# Side-chain edits in a minibinder against DNA-deoxyinosine glycosylase

The site on this DNA-deoxyinosine glycosylase, a DNA repair enzyme from Pseudomonadota, is built largely from loops in which exposed backbone, hydroxyl groups and charges lie among nonpolar side chains. A binder has to cover this uneven surface while giving partners to the polar groups it shields from water. All structures and binding effects described here are computed, not measured.

Target sequence: MTRLHGLPPIENPEACALVLGSMPGGASLRAARYYAHPQNLFWTFMGDLVGASPVLPYDVRVQHLRDAGIALWDVIGACEREGSLDSAIRGAVANDFATFFATHTKLRAVLFNGATAETTFRRQLPDTIVPADVALVRLPSTSPANRSIPTETKRLAWRDALAAAGVRVRPLPPV

Starting 65-residue minibinder, the initial lead: DPEQELKWALIEQIQNIAVRHFAKEENFVGYHDFLLEELSAEELQELLARLKRRAAARAASGEDQ

## 1. Phe28→Asp

With Phe28→Asp in the binder's loop, the modelled interface deteriorates. The ring rests against Thr116 and Thr119 on a target helix, whereas aspartate finds no lasting partner. The loop also loses hydrogen bonds to target Arg123 and Ile89. A short, charged side chain probably cannot replace the ring's cover over the threonine methyl groups.

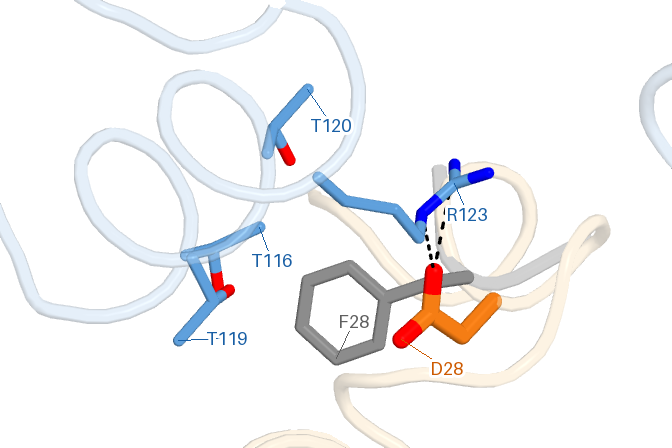
Phe28→Asp near target Thr116, Thr119 and Arg123, with the old side chain gray, the new one orange and target residues blue. Throughout, dashed lines are the polar contacts of just the one model drawn; the text goes by what most predictions agree on, which may be fewer bonds.

## 2. Trp8→Tyr and Glu12→Leu

Combining Trp8→Tyr and Glu12→Leu in helix 1 gives a far poorer predicted binder, with no reliable placement. In the current lead, tryptophan lies against target His37, Pro144 and Ala145 and hydrogen-bonds to Gln39, while glutamate hydrogen-bonds to the target's Arg147–Ser148 segment. Leucine cannot make such bonds, though either edit could be responsible.

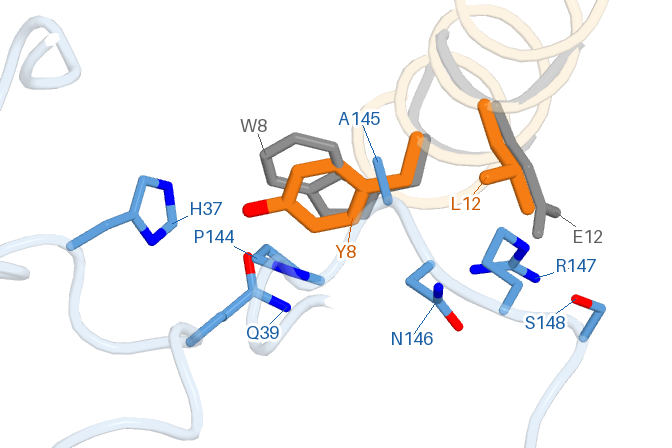
Trp8→Tyr and Glu12→Leu laid onto the earlier pose, near target His37, Gln39 and Pro144–Ser148.

## 3. Gly30→Ile and Arg50→Lys

Gly30→Ile in the loop and Arg50→Lys in helix 3 leave computed binding about level. Isoleucine leans on target Ile89, which glycine only grazes, and lysine preserves the salt bridge to target Asp86. Lost hydrogen bonds to the target backbone at Met23 and Ile89 may offset the added packing. The edits are not kept.

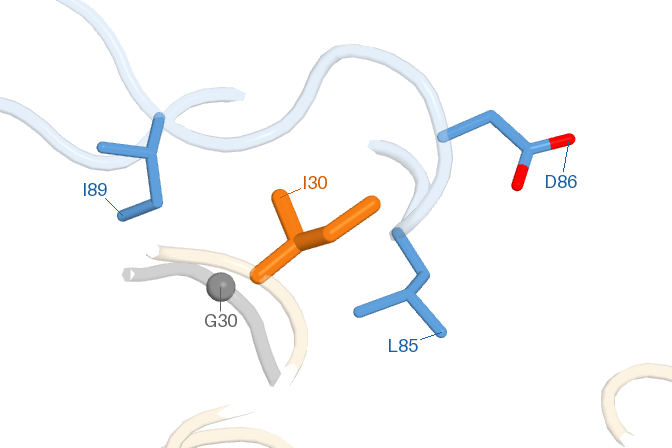
Gly30→Ile with target Leu85, Asp86 and Ile89.

## 4. Glu25→Tyr

Computed binding goes down sharply with the loop edit Glu25→Tyr, and the binder's position becomes uncertain. Glutamate bonds to target Arg123 through its backbone, which tyrosine also has, so that contact does not explain the result. Negative charge near the arginine, or the loop's shape, may matter.

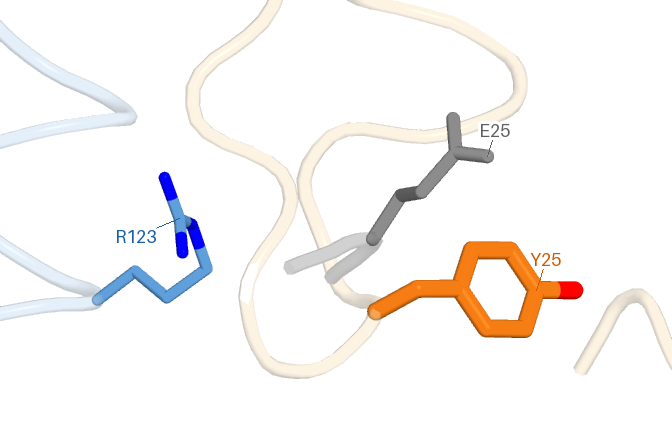
Glu25→Tyr beside target Arg123.

## 5. Asn27→Met

Asn27→Met, also in the loop, is expected to reduce affinity greatly. Asparagine touches target Ala88 and hydrogen-bonds to the backbone of Ile89; with methionine, no dependable complex emerges. The longer, nonpolar side chain may fit poorly in this turn.

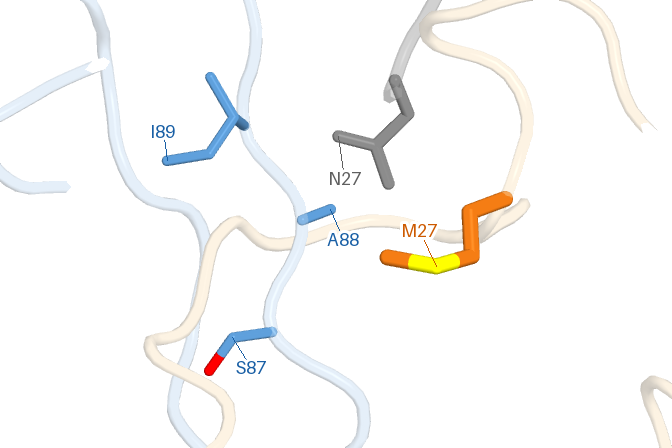
Asn27→Met laid onto the earlier pose, beside target Ser87, Ala88 and Ile89.

## 6. His32→Phe and Asp33→Glu

The modelled interface improves with His32→Phe and Asp33→Glu, where the loop meets helix 2. Histidine contacts target Ser22 and hydrogen-bonds to the Met23 backbone. Phenylalanine gives up that bond but nestles among target Ser22, Met23, Ile76, Thr116 and Thr120, and glutamate retains aspartate's hydrogen bond to target Ser143. Broader nonpolar burial is a plausible cause, although neither edit is tested alone. Both enter the current lead.

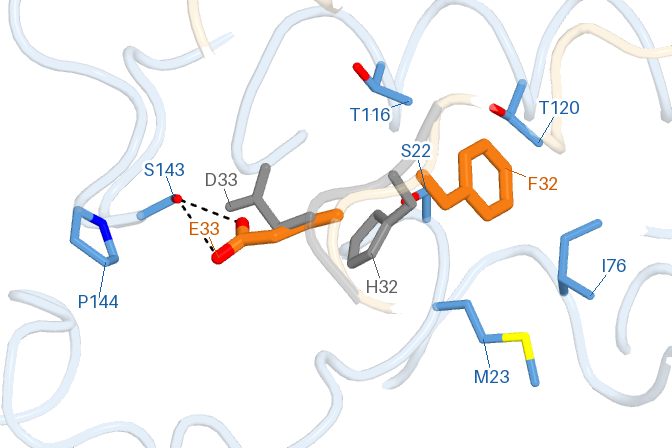
His32→Phe and Asp33→Glu among target Ser22, Met23, Ile76, Thr116, Thr120 and Ser143.

## 7. Gln15→Leu and Glu38→Lys

The candidate carrying Gln15→Leu in helix 1 and Glu38→Lys in helix 2 is a much poorer predicted binder and cannot be placed with confidence. Glutamine only brushes target Thr116 and Ala145, but glutamate forms a salt bridge with target Arg81. Lysine would set like charges together, a likely penalty that cannot be separated from the leucine's effect.

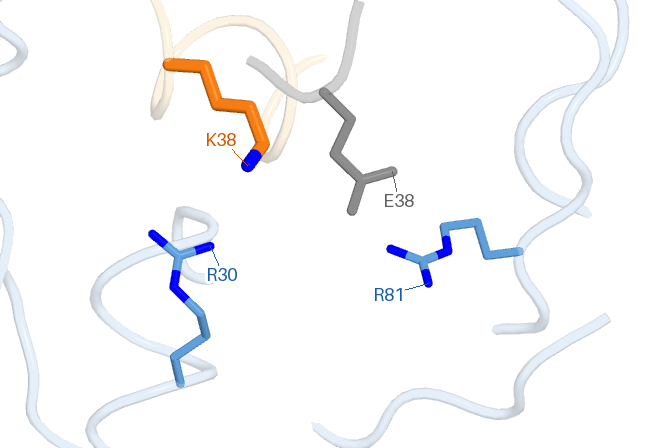
Glu38→Lys laid onto the earlier pose, near target Arg30 and Arg81.

## 8. Phe34→Ile

Phe34→Ile in helix 2 is expected to enhance affinity. The ring contacts target Leu4, Met23, Gly25 and Ile89; isoleucine sits against Leu4, Gly25, Gly26 and Leu29. The binder's Leu35 also gains a backbone hydrogen bond to target Arg81. A compact, branched side chain may seat better on this glycine-rich surface. This candidate becomes the current lead.

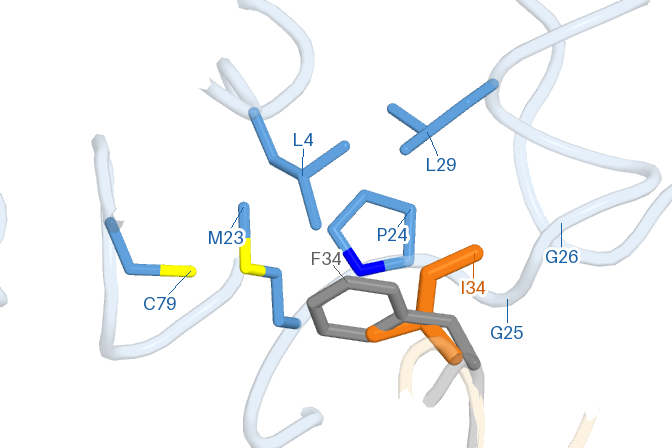
Phe34→Ile among target Leu4, Met23, Gly25, Gly26 and Leu29.

## 9. Ala9→Tyr and Glu25→Asp

With Ala9→Tyr in helix 1 and Glu25→Asp in the loop, the modelled interface deteriorates severely, leaving no trustworthy arrangement. Alanine lies just within reach of target Arg147, where tyrosine could crowd. Aspartate keeps both the charge and the backbone that bonds to target Arg123, so if this edit contributes, charge alone is not enough at position 25.

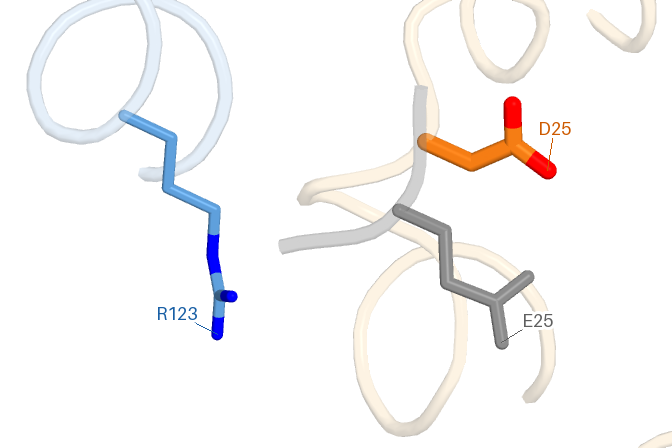
Glu25→Asp beside target Arg123.

## 10. Ile34→Gly

Computed binding goes down with Ile34→Gly. Glycine scarcely reaches target Gly25 and Gly26 and loses isoleucine's contacts with Leu4 and Leu29. Nearby binder residues lose hydrogen bonds to target Gly26 and Arg81. The position appears to need some nonpolar bulk, and glycine may also loosen the helix.

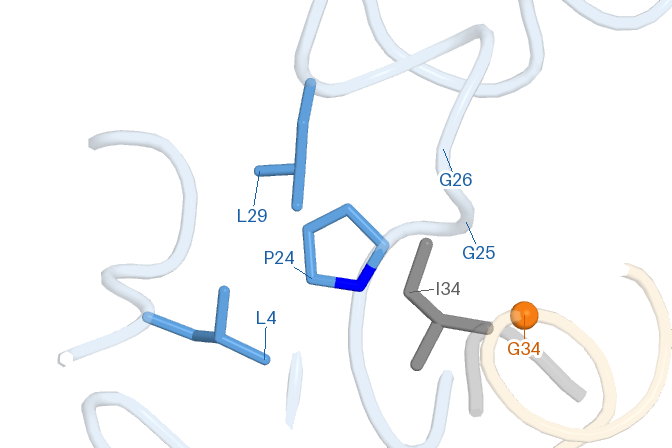
Ile34→Gly near target Leu4, Gly25, Gly26 and Leu29.

## 11. Asn27→Ser

Asn27→Ser makes little difference to predicted affinity and is not carried forward. In the current lead, asparagine rests on target Ala88 and Ile89, while serine makes no persistent contact. Those contacts therefore seem dispensable, suggesting that methionine's penalty comes from its own size or character.

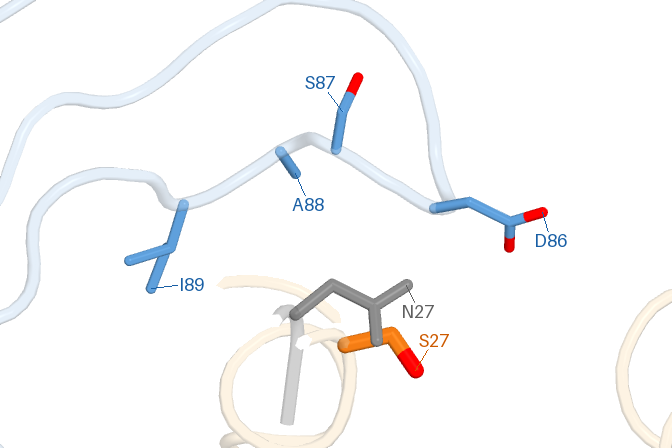
Asn27→Ser beside target Asp86, Ser87, Ala88 and Ile89.

## 12. Leu35→Phe

Leu35→Phe in helix 2 yields a better predicted binder. Leucine contacts only target Arg81, through packing and a backbone hydrogen bond. Phenylalanine lacks that bond but spans target Leu4, Cys79, Arg81 and Ile89, while the binder's Ile34 lets go of Leu4. The broad ring seems to fill this largely nonpolar patch more completely, and it joins the current lead.

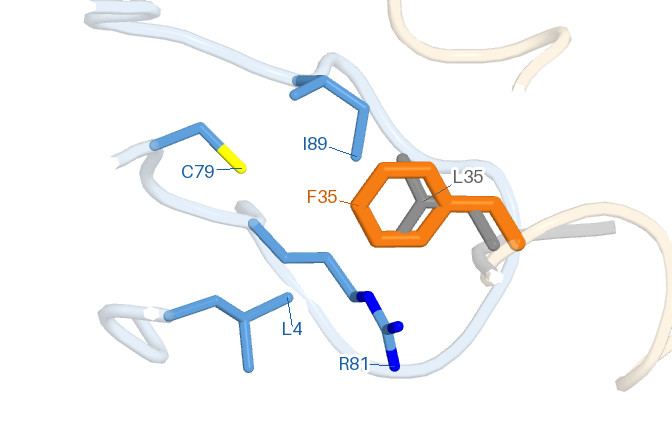
Leu35→Phe among target Leu4, Cys79, Arg81 and Ile89.

## 13. Glu33→Asn and Phe35→Ile

Together, Glu33→Asn and Phe35→Ile are expected to reduce affinity. Asparagine maintains the hydrogen bond to target Ser143 but removes a charge. Isoleucine still touches target Arg81 and Ile89 but falls short of Leu4 and Cys79. The lost coverage fits the preference for a ring at position 35, though the lost charge may also count.

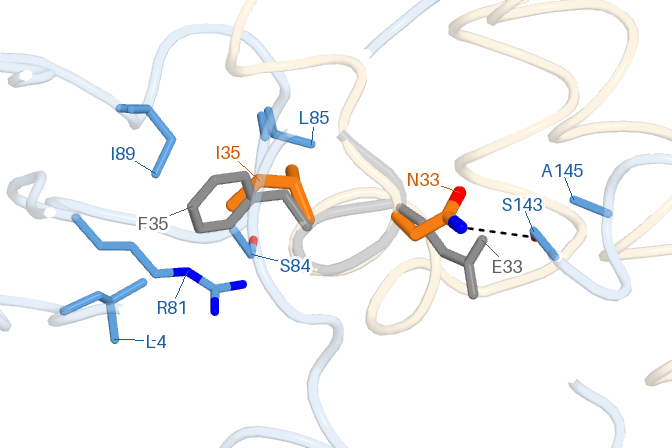
Glu33→Asn and Phe35→Ile near target Leu4, Arg81, Ile89 and Ser143.

## 14. Trp8→Phe and Glu12→Tyr

Under Trp8→Phe and Glu12→Tyr, the modelled interface deteriorates. Phenylalanine stays on target Pro144 and Ala145 but loses tryptophan's contacts with His37 and Arg147 and its hydrogen bond to Gln39. Tyrosine still bonds to target Ser148, but glutamate's bonds to the target backbone disappear. Both edits remove polar links, so either may contribute.

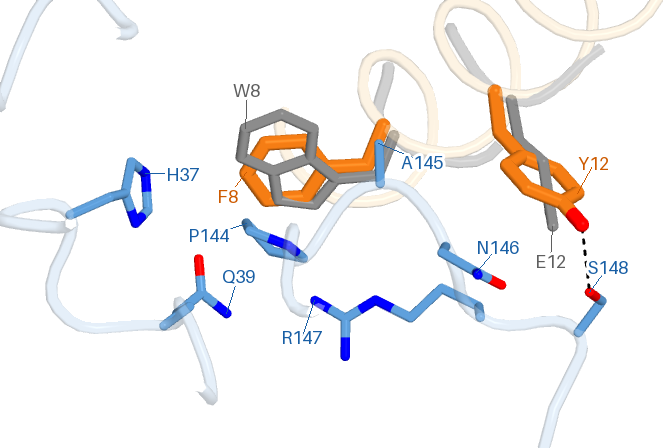
Trp8→Phe and Glu12→Tyr near target His37, Gln39 and Pro144–Ser148.

## 15. Glu12→Ala and Glu33→Phe

Glu12→Ala with Glu33→Phe sends computed binding steeply down. Alanine touches only target Ala145, abandoning the hydrogen bonds to Arg147 and Ser148. Phenylalanine trades the bond to target Ser143 for packing against Met23 and Ile89. The binder shifts and its loop loses contacts, suggesting that one or both glutamates help hold it in register.

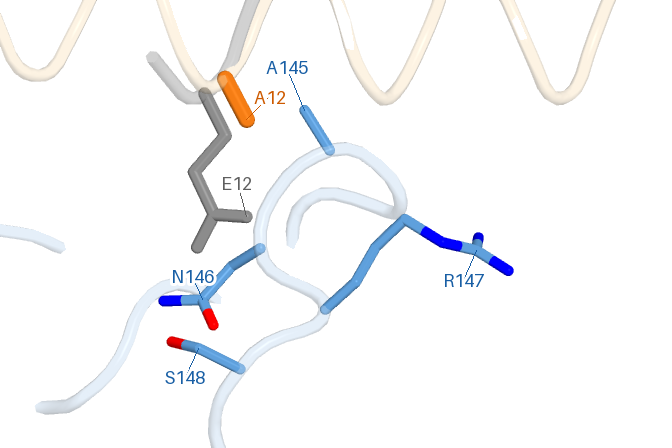
Glu12→Ala beside target Ala145, Asn146, Arg147 and Ser148.

## 16. Arg50→Tyr

After Arg50→Tyr, the candidate is a far poorer predicted binder with no well-defined placement. In the current lead, arginine only skims target Asp86, so direct contact hardly accounts for so large an effect. Given the earlier tolerance of lysine, positive charge may help here.

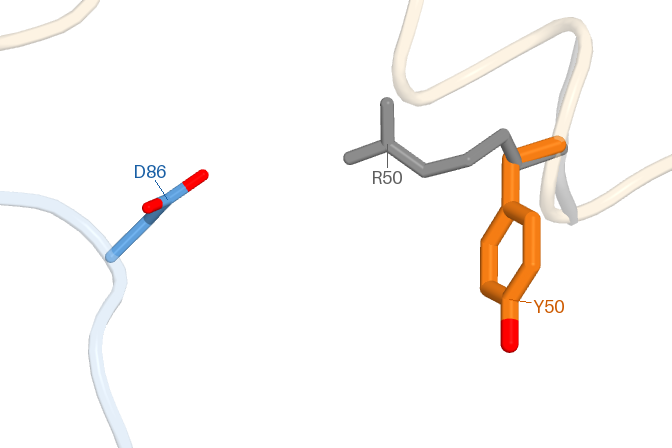
Arg50→Tyr laid onto the earlier pose, beside target Asp86.

## What the predictions favor

The best design overall is candidate 12, which carries His32→Phe, Asp33→Glu, Phe34→Ile and Leu35→Phe. It is a far better predicted binder than the starting design, and its interface is modelled with confidence.

Final sequence: DPEQELKWALIEQIQNIAVRHFAKEENFVGYFEIFLEELSAEELQELLARLKRRAAARAASGEDQ

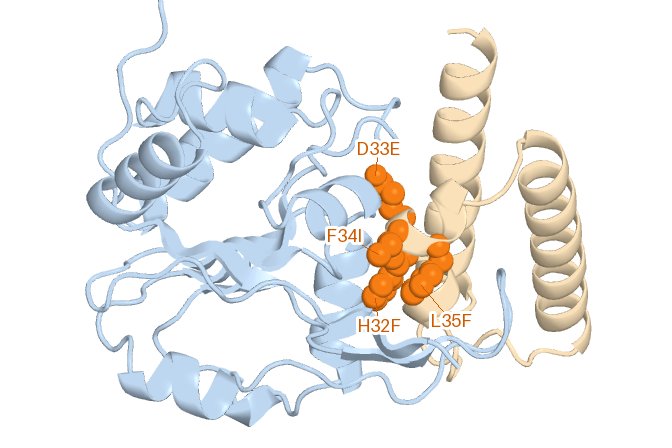
The final complex, with the target pale blue, the binder pale orange and side chains that differ from the start as orange spheres.

The predictions favor a nonpolar center with side chains sized to each patch. Binder position 28 suits a ring over target Thr116 and Thr119, position 34 a compact hydrophobe against Gly25, Gly26 and Leu29, and position 35 a ring between Leu4, Cys79, Arg81 and Ile89. Phenylalanine at 32, near target Met23 and Ile76, is favored together with glutamate at 33, which bonds to target Ser143.

Around that center, the models support keeping the binder's polar anchors, although this evidence comes from paired edits: Trp8 donating a hydrogen bond to target Gln39, Glu12 accepting them from Arg147 and Ser148, and Glu38 pairing with Arg81. They also favor retaining the binder's Glu25, a small polar residue at 27 and a positive charge at 50. The changes to avoid are aspartate at 28, glycine at 34, methionine at 27, tyrosine at 25 or 50, and probably any edit that strips the anchors' hydrogen bonds or faces target Arg81 with a like charge.